# Minibinder variants against a bacterial response regulator

## The target surface

The binder covers a largely hydrophobic surface of a bacterial response regulator, where leucine and methionine side chains from a helix lie beside nonpolar strand residues. Loops bearing prolines, aspartates and a tyrosine border this patch. All structures and changes in binding described here come from computation, not experiment.

Target sequence: RMMDDSFNYSDQPLVLVVDDVPDNLELMSELLLDSYRVKVASTGINALRIAASDTPPDLILLDVMMPGMDGYEVCRALKQNPRTENIPVIFLT

Starting binder: QSSLFPLPPNSPLGKRLKKKLLKIILHKMIDFARAYARIKRAIRERGEDDEDGEEVKKILEEILFFYLSPFMKLFNYLLSQ

In silico complex, binder last:
Amino acid sequence: RMMDDSFNYSDQPLVLVVDDVPDNLELMSELLLDSYRVKVASTGINALRIAASDTPPDLILLDVMMPGMDGYEVCRALKQNPRTENIPVIFLT
Amino acid sequence: QSSLFPLPPNSPLGKRLKKKLLKIILHKMIDFARAYARIKRAIRERGEDDEDGEEVKKILEEILFFYLSPFMKLFNYLLSQ
Repeated sequence: RMMDDSFNYSDQPLVLVVDDVPDNLELMSELLLDSYRVKVASTGINALRIAASDTPPDLILLDVMMPGMDGYEVCRALKQNPRTENIPVIFLT
Repeated sequence: QSSLFPLPPNSPLGKRLKKKLLKIILHKMIDFARAYARIKRAIRERGEDDEDGEEVKKILEEILFFYLSPFMKLFNYLLSQ
């Protein structure tokens, strides 16, 4: 019954899902939440902000086709920033 | 074009099978990518940013692409069903 012990903290990896379509964010979250912590971003700019935050993701799932800043542009920016260059990226098409 | 998916994709059972398969494939892709990232970090922490370290990173990226490509193809196929 100890719902508040230290084991309630998830040691699960944090996955950032980046996609401008809400239904895609919902689907990816549904597929991941039982095993991973999940953050979502609906724009490339917000994805970069979250990736460079004090709680960086362990992996980024990155949609390619987004308006404004597309997935290739986001990935390029991540690799150019020393704070985020080592976060692995998987592209989603 | 014929489909390898064994059930009508819009049926209740087909939708559940599709999501289960998507989840399995996605988790495998994440496992591979995270394993690669751990190896790359270990190389960097040894202080090997020289030409040899960069060549090893290129080889590891090629290996990662080789293993991830079939999973990505299957993932996209299932999404299209």

The starting binder docks mainly through helix 1, laying Leu26, Met29, Ile30 and Ala33 across the patch. Its Lys19 and Lys23 form salt bridges with target Glu30 and Asp34, and its His27 hydrogen-bonds to the backbone of target Leu31. From helix 2, binder Phe75 rests on target Met28.

## Helix 1 and the surrounding positions

A33E/R34L scores above the starting design and becomes the best design so far. Binder Glu33 keeps alanine's contact with target Ile90 and also reaches Leu59. Where binder Arg34 met only target Pro13, Leu34 adds Asp58 and Leu59, and binder Asp31 gains a hydrogen bond to target Tyr36. Fuller coverage of Leu59 may help, although the mutations' effects cannot be separated.

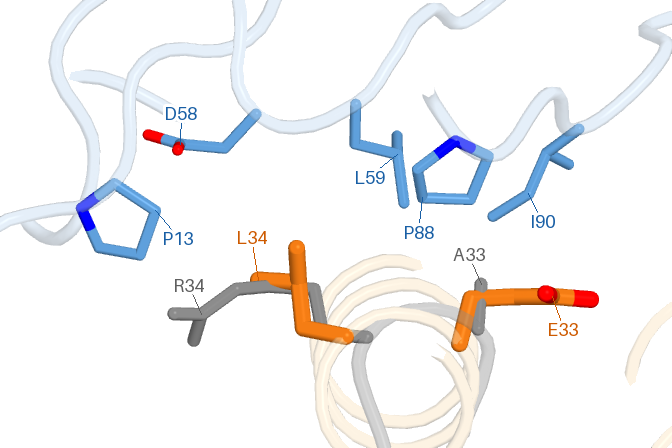
R34L and A33E near target Pro13, Asp58, Leu59, Pro88 and Ile90, with old side chains gray, new ones orange and target residues blue. Here and below, any dashes link polar atoms that lie close in one sampled model; some don't hold up in repeat predictions, and the text doesn't count them.

L34V/N76H scores about level with the best design so far and is not kept. The shorter valine retains target Asp58 and Leu59 but loses Pro13. Binder His76 trades asparagine's hydrogen bonds to target Thr93 for one to the Phe91 backbone, and helix 2 loses contact with target Met28. Both sites appear to allow some rearrangement.

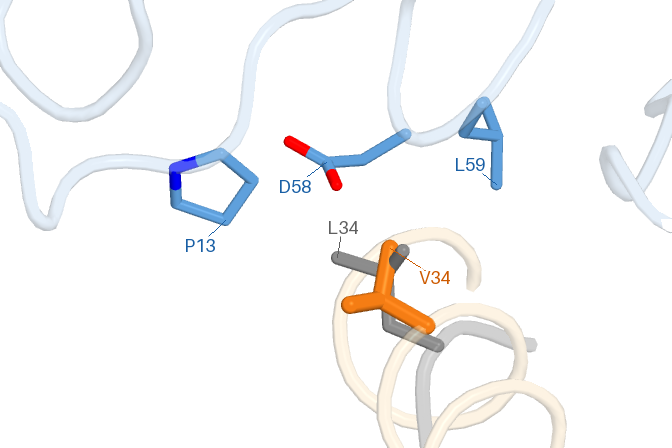
L34V with target Pro13, Asp58 and Leu59.

S3D/F66A also leaves the score essentially unchanged. Neither binder position, in the opening loop or in helix 2, has a steady target contact before or after mutation.

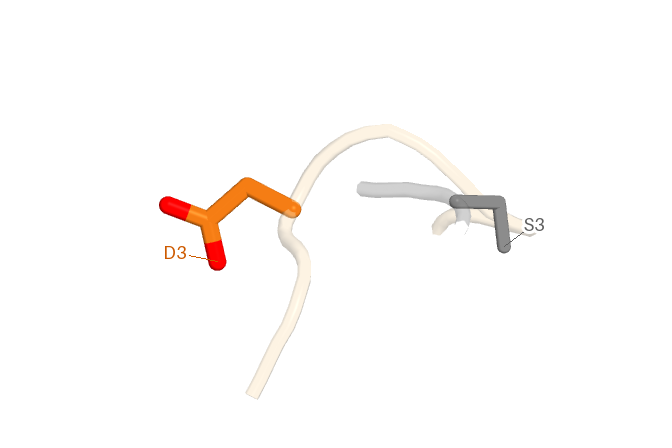
S3D, with the old binder laid onto the new pose and no target residue close enough to draw.

H27L/L34P scores far below the best design so far, and no reliable binding pose emerges. Leucine cannot make the side-chain hydrogen bond that binder His27 offers the backbone of target Leu31. Proline removes the leucine beside target Pro13 and Leu59 and, lacking a backbone NH, may also distort helix 1.

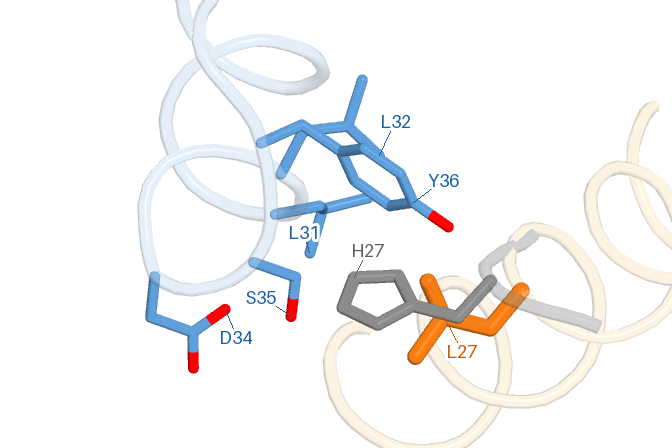
H27L with target Leu31, Leu32, Asp34, Ser35 and Tyr36.

With H27F/R44I, the score falls below that of the best design so far. Binder Phe27 spreads over target Leu31, Leu32, Ser35 and Tyr36, but histidine's hydrogen bonds to Leu31 and Tyr36 disappear. Position 44 loses only a glancing contact with target Asn86. Added packing may be a poor substitute for polar anchoring at this edge.

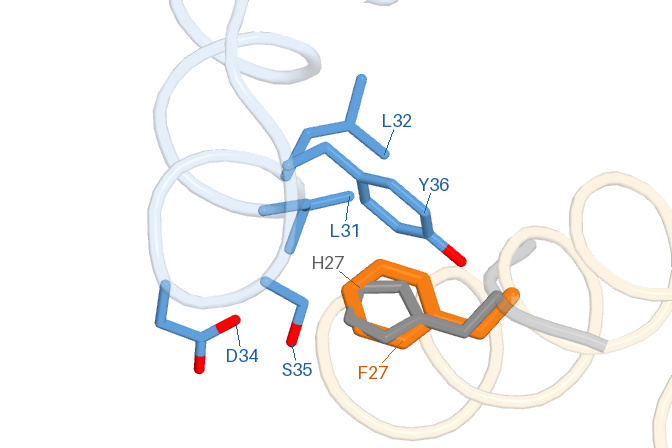
H27F with target Leu31, Leu32, Asp34, Ser35 and Tyr36.

D31E/L34G likewise scores below the best design so far. The longer Glu31 of the binder only brushes target Tyr36, to which aspartate was hydrogen-bonded. Glycine gives up leucine's packing on target Pro13 and Asp58, scarcely reaches Leu59 and tends to destabilize helices. Either mutation could account for the decline.

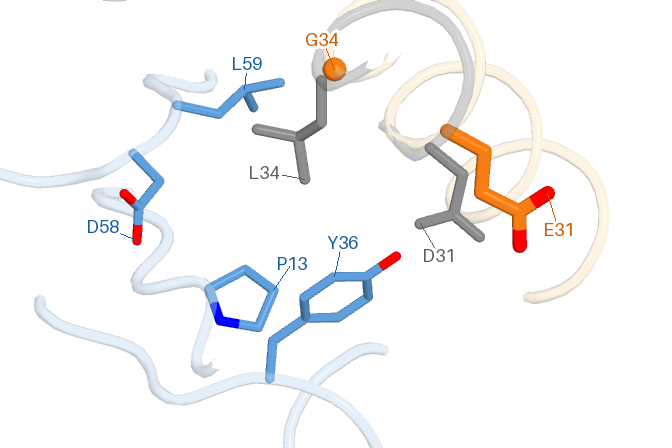
L34G and D31E with target Pro13, Tyr36, Asp58 and Leu59.

L26K/D31L lands far below the best design so far, with the binder's placement uncertain. Binder Leu26 normally sits among target Leu31, Leu32 and Leu61, where burying a lysine's charge would probably be costly. Leucine at position 31 also forfeits the hydrogen bond to target Tyr36.

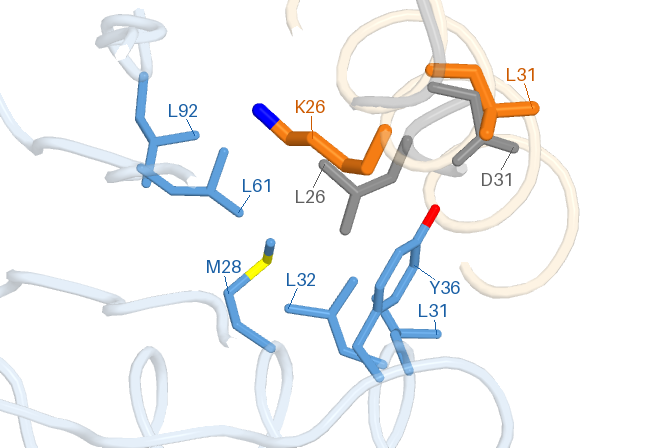
L26K and D31L with target Met28, Leu31, Leu32, Tyr36, Leu61 and Leu92.

## The periphery and the tyrosine edge

R44V/L79K scores on a par with the best design so far, which stays in place. Binder Lys79 leaves the target Met28 contact held by leucine and grazes Asp63, Leu92 and Thr93, while Val44 has no steady partner. Binder Leu26 picks up Met28, perhaps offsetting the loss.

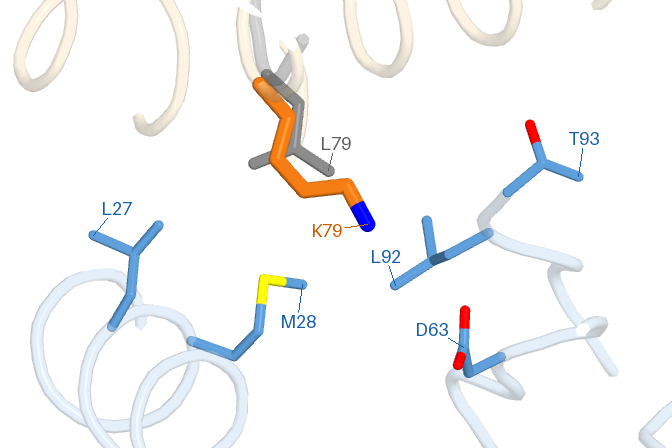
L79K with target Leu27, Met28, Asp63, Leu92 and Thr93.

R46E/V56I makes no appreciable difference to the score. Both binder positions stay clear of the target, consistent with tolerance of even a charge reversal at position 46.

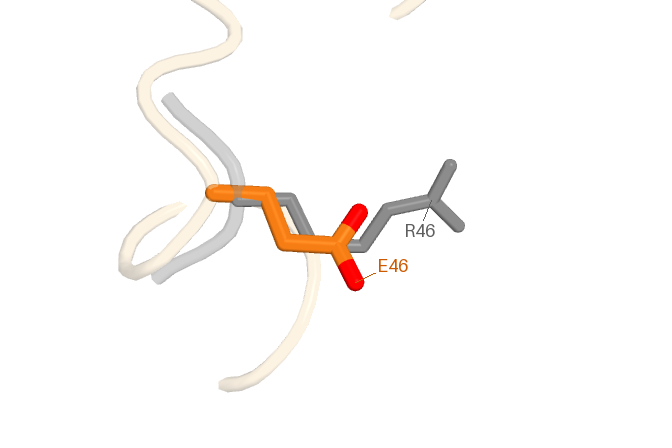
R46E, with no target residue near enough to be shown.

H27L/I30L scores below the best design so far. Binder Leu27 still leans on target Tyr36 but loses histidine's hydrogen bonds. Binder Leu30 keeps target Tyr36 and Leu59 while exchanging Leu61 for Leu32. The result again suggests a role for His27, though the altered branching at position 30 may contribute.

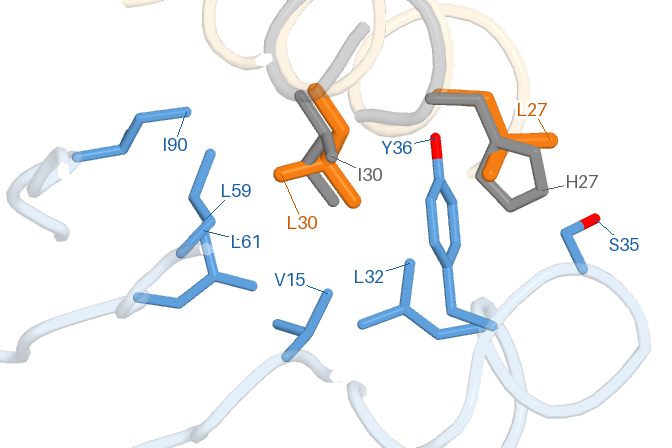
I30L and H27L with target Val15, Leu32, Ser35, Tyr36, Leu59, Leu61 and Ile90.

For R44K/F75W, the score is about even with the best design so far. Binder Trp75 covers target Met28 and Leu92 just as phenylalanine does, and Lys44 makes no lasting contact. Binder Asn76 loses its hydrogen bond to the backbone of target Thr93, and Leu26 replaces Leu79 against target Met28. The larger ring seems to fit without net benefit.

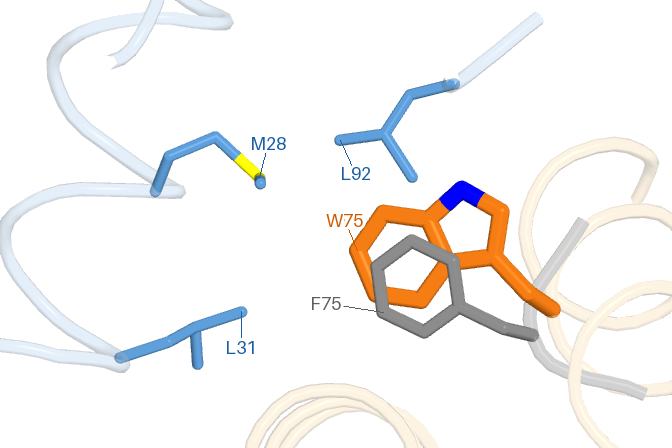
F75W with target Met28, Leu31 and Leu92.

Q1P/I30V also roughly matches the best design so far and is not carried forward. The binder's first residue remains off the interface. Valine, branched like isoleucine but one carbon smaller, keeps target Tyr36 and Leu59 and lets go of Leu61, a contact that appears dispensable at this position.

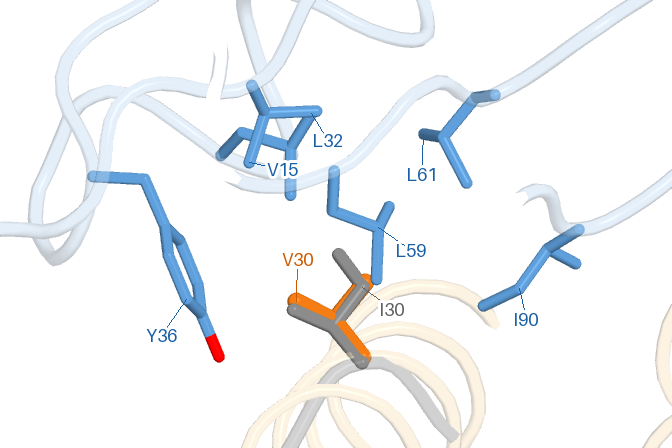
I30V with target Val15, Leu32, Tyr36, Leu59, Leu61 and Ile90.

## The hydrophobic face of helix 1

I30R/N76D scores far below the best design so far and yields no dependable model of the complex. Arginine brings a long, charged side chain to the site where isoleucine meets target Tyr36, Leu59 and Leu61, a likely mismatch. Aspartate at binder position 76 also lacks the amide donor that asparagine can offer target Thr93.

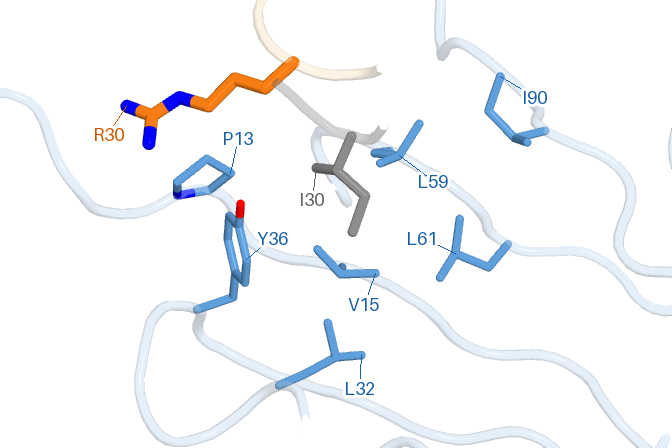
I30R with target Pro13, Val15, Leu32, Tyr36, Leu59, Leu61 and Ile90.

K23T/L34K drops far below the best design so far, again without a well-defined pose. Threonine cannot replace the salt bridge from binder Lys23 to target Asp34, and lysine puts a charge where leucine covered target Pro13 and Leu59. The starting design docks with arginine at position 34, so charge there is unlikely to be the whole explanation.

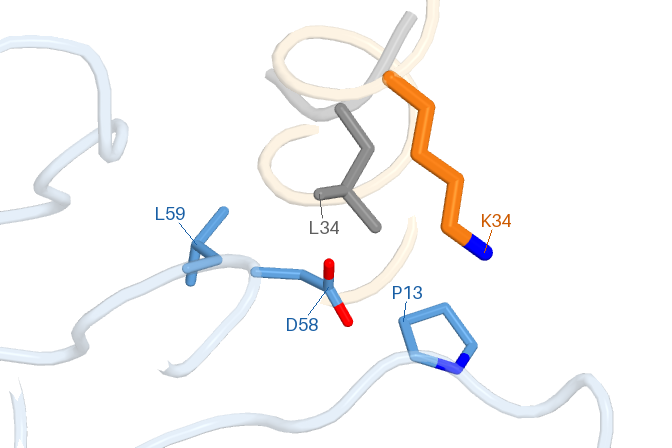
L34K with target Pro13, Asp58 and Leu59, the variant laid onto the earlier design's pose.

L22F/M29A scores below the best design so far. Binder Phe22 presses on target Met28 and Leu31, whereas leucine only skimmed Leu31. Position 29 stays at the fringe of target Ile90. However, binder Leu26 loses target Leu31, Phe75 loses Met28, and Asn76 loses its hydrogen bond to the Thr93 backbone. The added ring may displace its neighbors, or the smaller alanine may loosen the binder's own packing.

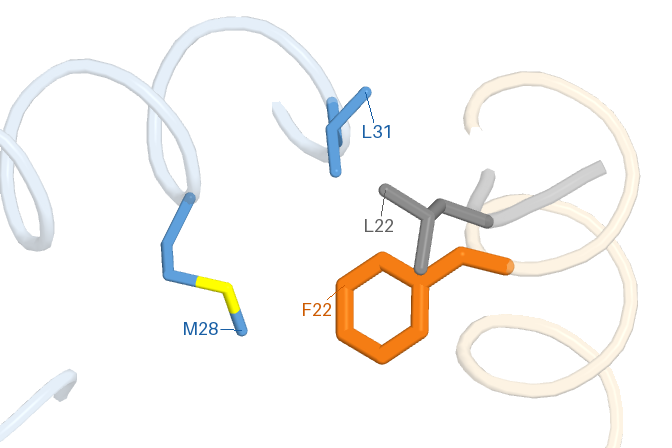
L22F with target Met28 and Leu31.

L26W/L79R also comes in below the best design so far. Binder Trp26 keeps target Leu61 but abandons Leu31 and Leu32 for Met28, Ile90 and Leu92. Binder Arg79 leaves target Met28 and only grazes Leu92 and Thr93. Binder Phe75 and Asn76 lose contacts too. Since a variant with lysine at position 79 holds its score, crowding by tryptophan is a plausible, though unisolated, cause.

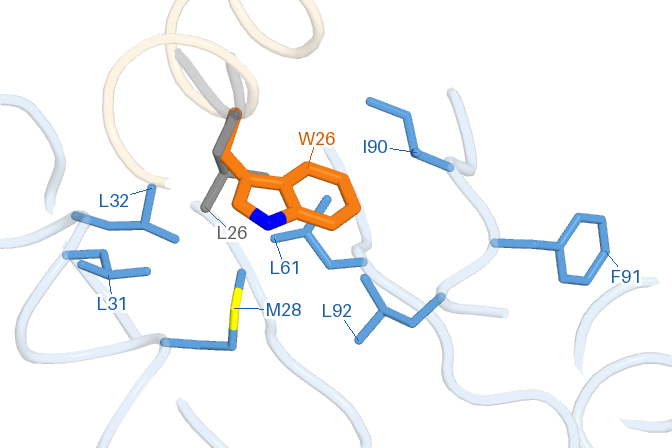
L26W with target Met28, Leu31, Leu32, Leu61, Ile90, Phe91 and Leu92.

I30V/F32A scores above the best design so far and takes its place. Binder Val30 again holds target Tyr36 and Leu59 without Leu61, while position 32 has no steady target contact as either phenylalanine or alanine. The contacts do not explain the gain. I30V was neutral alongside Q1P, so an indirect effect of helix-favoring alanine is possible, but F32A was not tested alone.

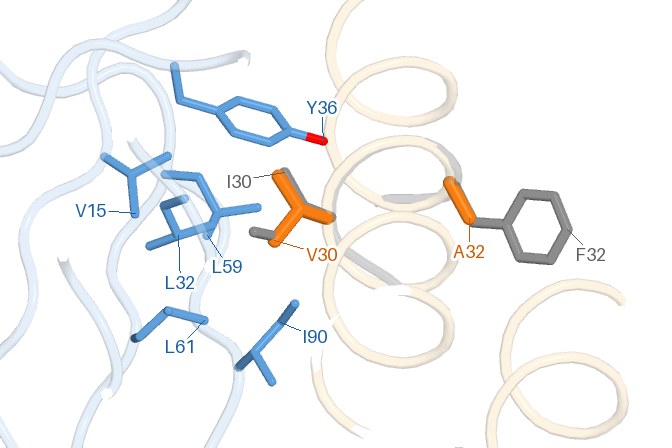
I30V and F32A with target Val15, Leu32, Tyr36, Leu59, Leu61 and Ile90.

E33W/L34F scores far below this new best design. Binder Trp33 adds target Pro88 to glutamate's contacts, and Phe34 adds target Val15 and Tyr36 to leucine's, while binder Ala37 loses Pro88. Despite their wider reach, the adjacent rings may be too bulky for helix 1 to seat properly.

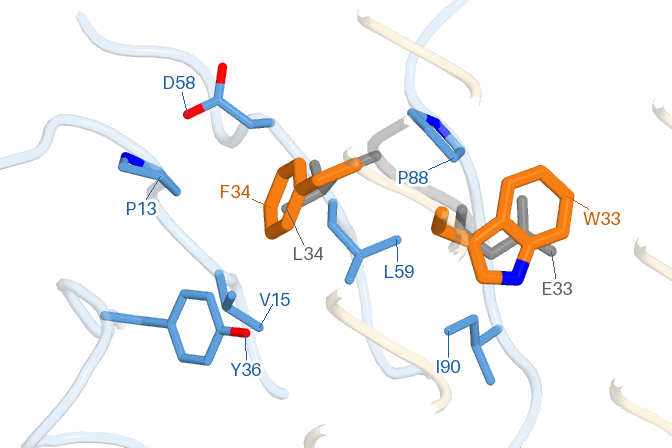
L34F and E33W with target Pro13, Val15, Tyr36, Asp58, Leu59, Pro88 and Ile90.

## The complete interface

The best design overall carries I30V/F32A/A33E/R34L. It scores far above the starting design, and its interface is predicted with confidence.

Final binder: QSSLFPLPPNSPLGKRLKKKLLKIILHKMVDAELAYARIKRAIRERGEDDEDGEEVKKILEEILFFYLSPFMKLFNYLLSQ

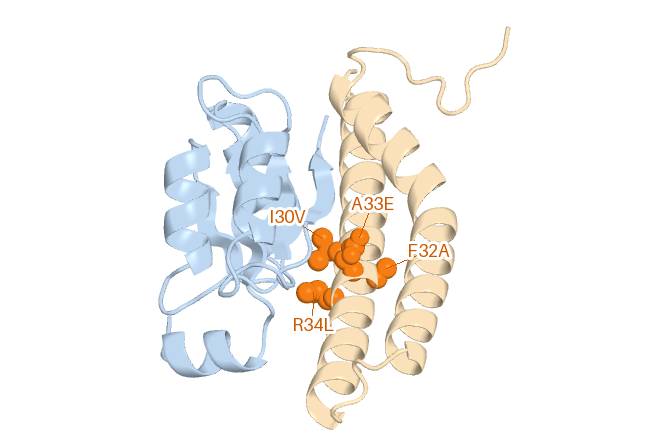
The whole final complex, with the target pale blue, the binder pale orange and side chains that differ from the start as orange spheres.

## What the target wants

The predictions favor medium-sized aliphatic side chains along helix 1: leucine at binder position 26 against target Leu31, Leu32 and Leu61, valine or isoleucine at 30 against Tyr36 and Leu59, and leucine, or perhaps valine, at 34 beside Leu59. The best design pairs these with Glu33 over target Leu59 and Ile90, Ala37 on target Pro88, and Ala32 off the interface.

At the rim, the favored designs retain polar partners: binder Lys19 and Lys23 for target Glu30 and Asp34, His27 for the Leu31 backbone, and Asp31 for Tyr36. Helix 2 appears more flexible in its requirements, accepting phenylalanine or tryptophan at 75 over target Met28 and Leu92, and asparagine or histidine at 76 near Thr93.

Because the mutations came in pairs, individual preferences remain inferences. The predictions argue against positive charge at binder positions 26 and 30, proline or glycine at 34, nonpolar replacements for His27, and large rings at 22, 26, 33 and 34. On this surface, a wider spread of contacts does not by itself bring stronger predicted binding.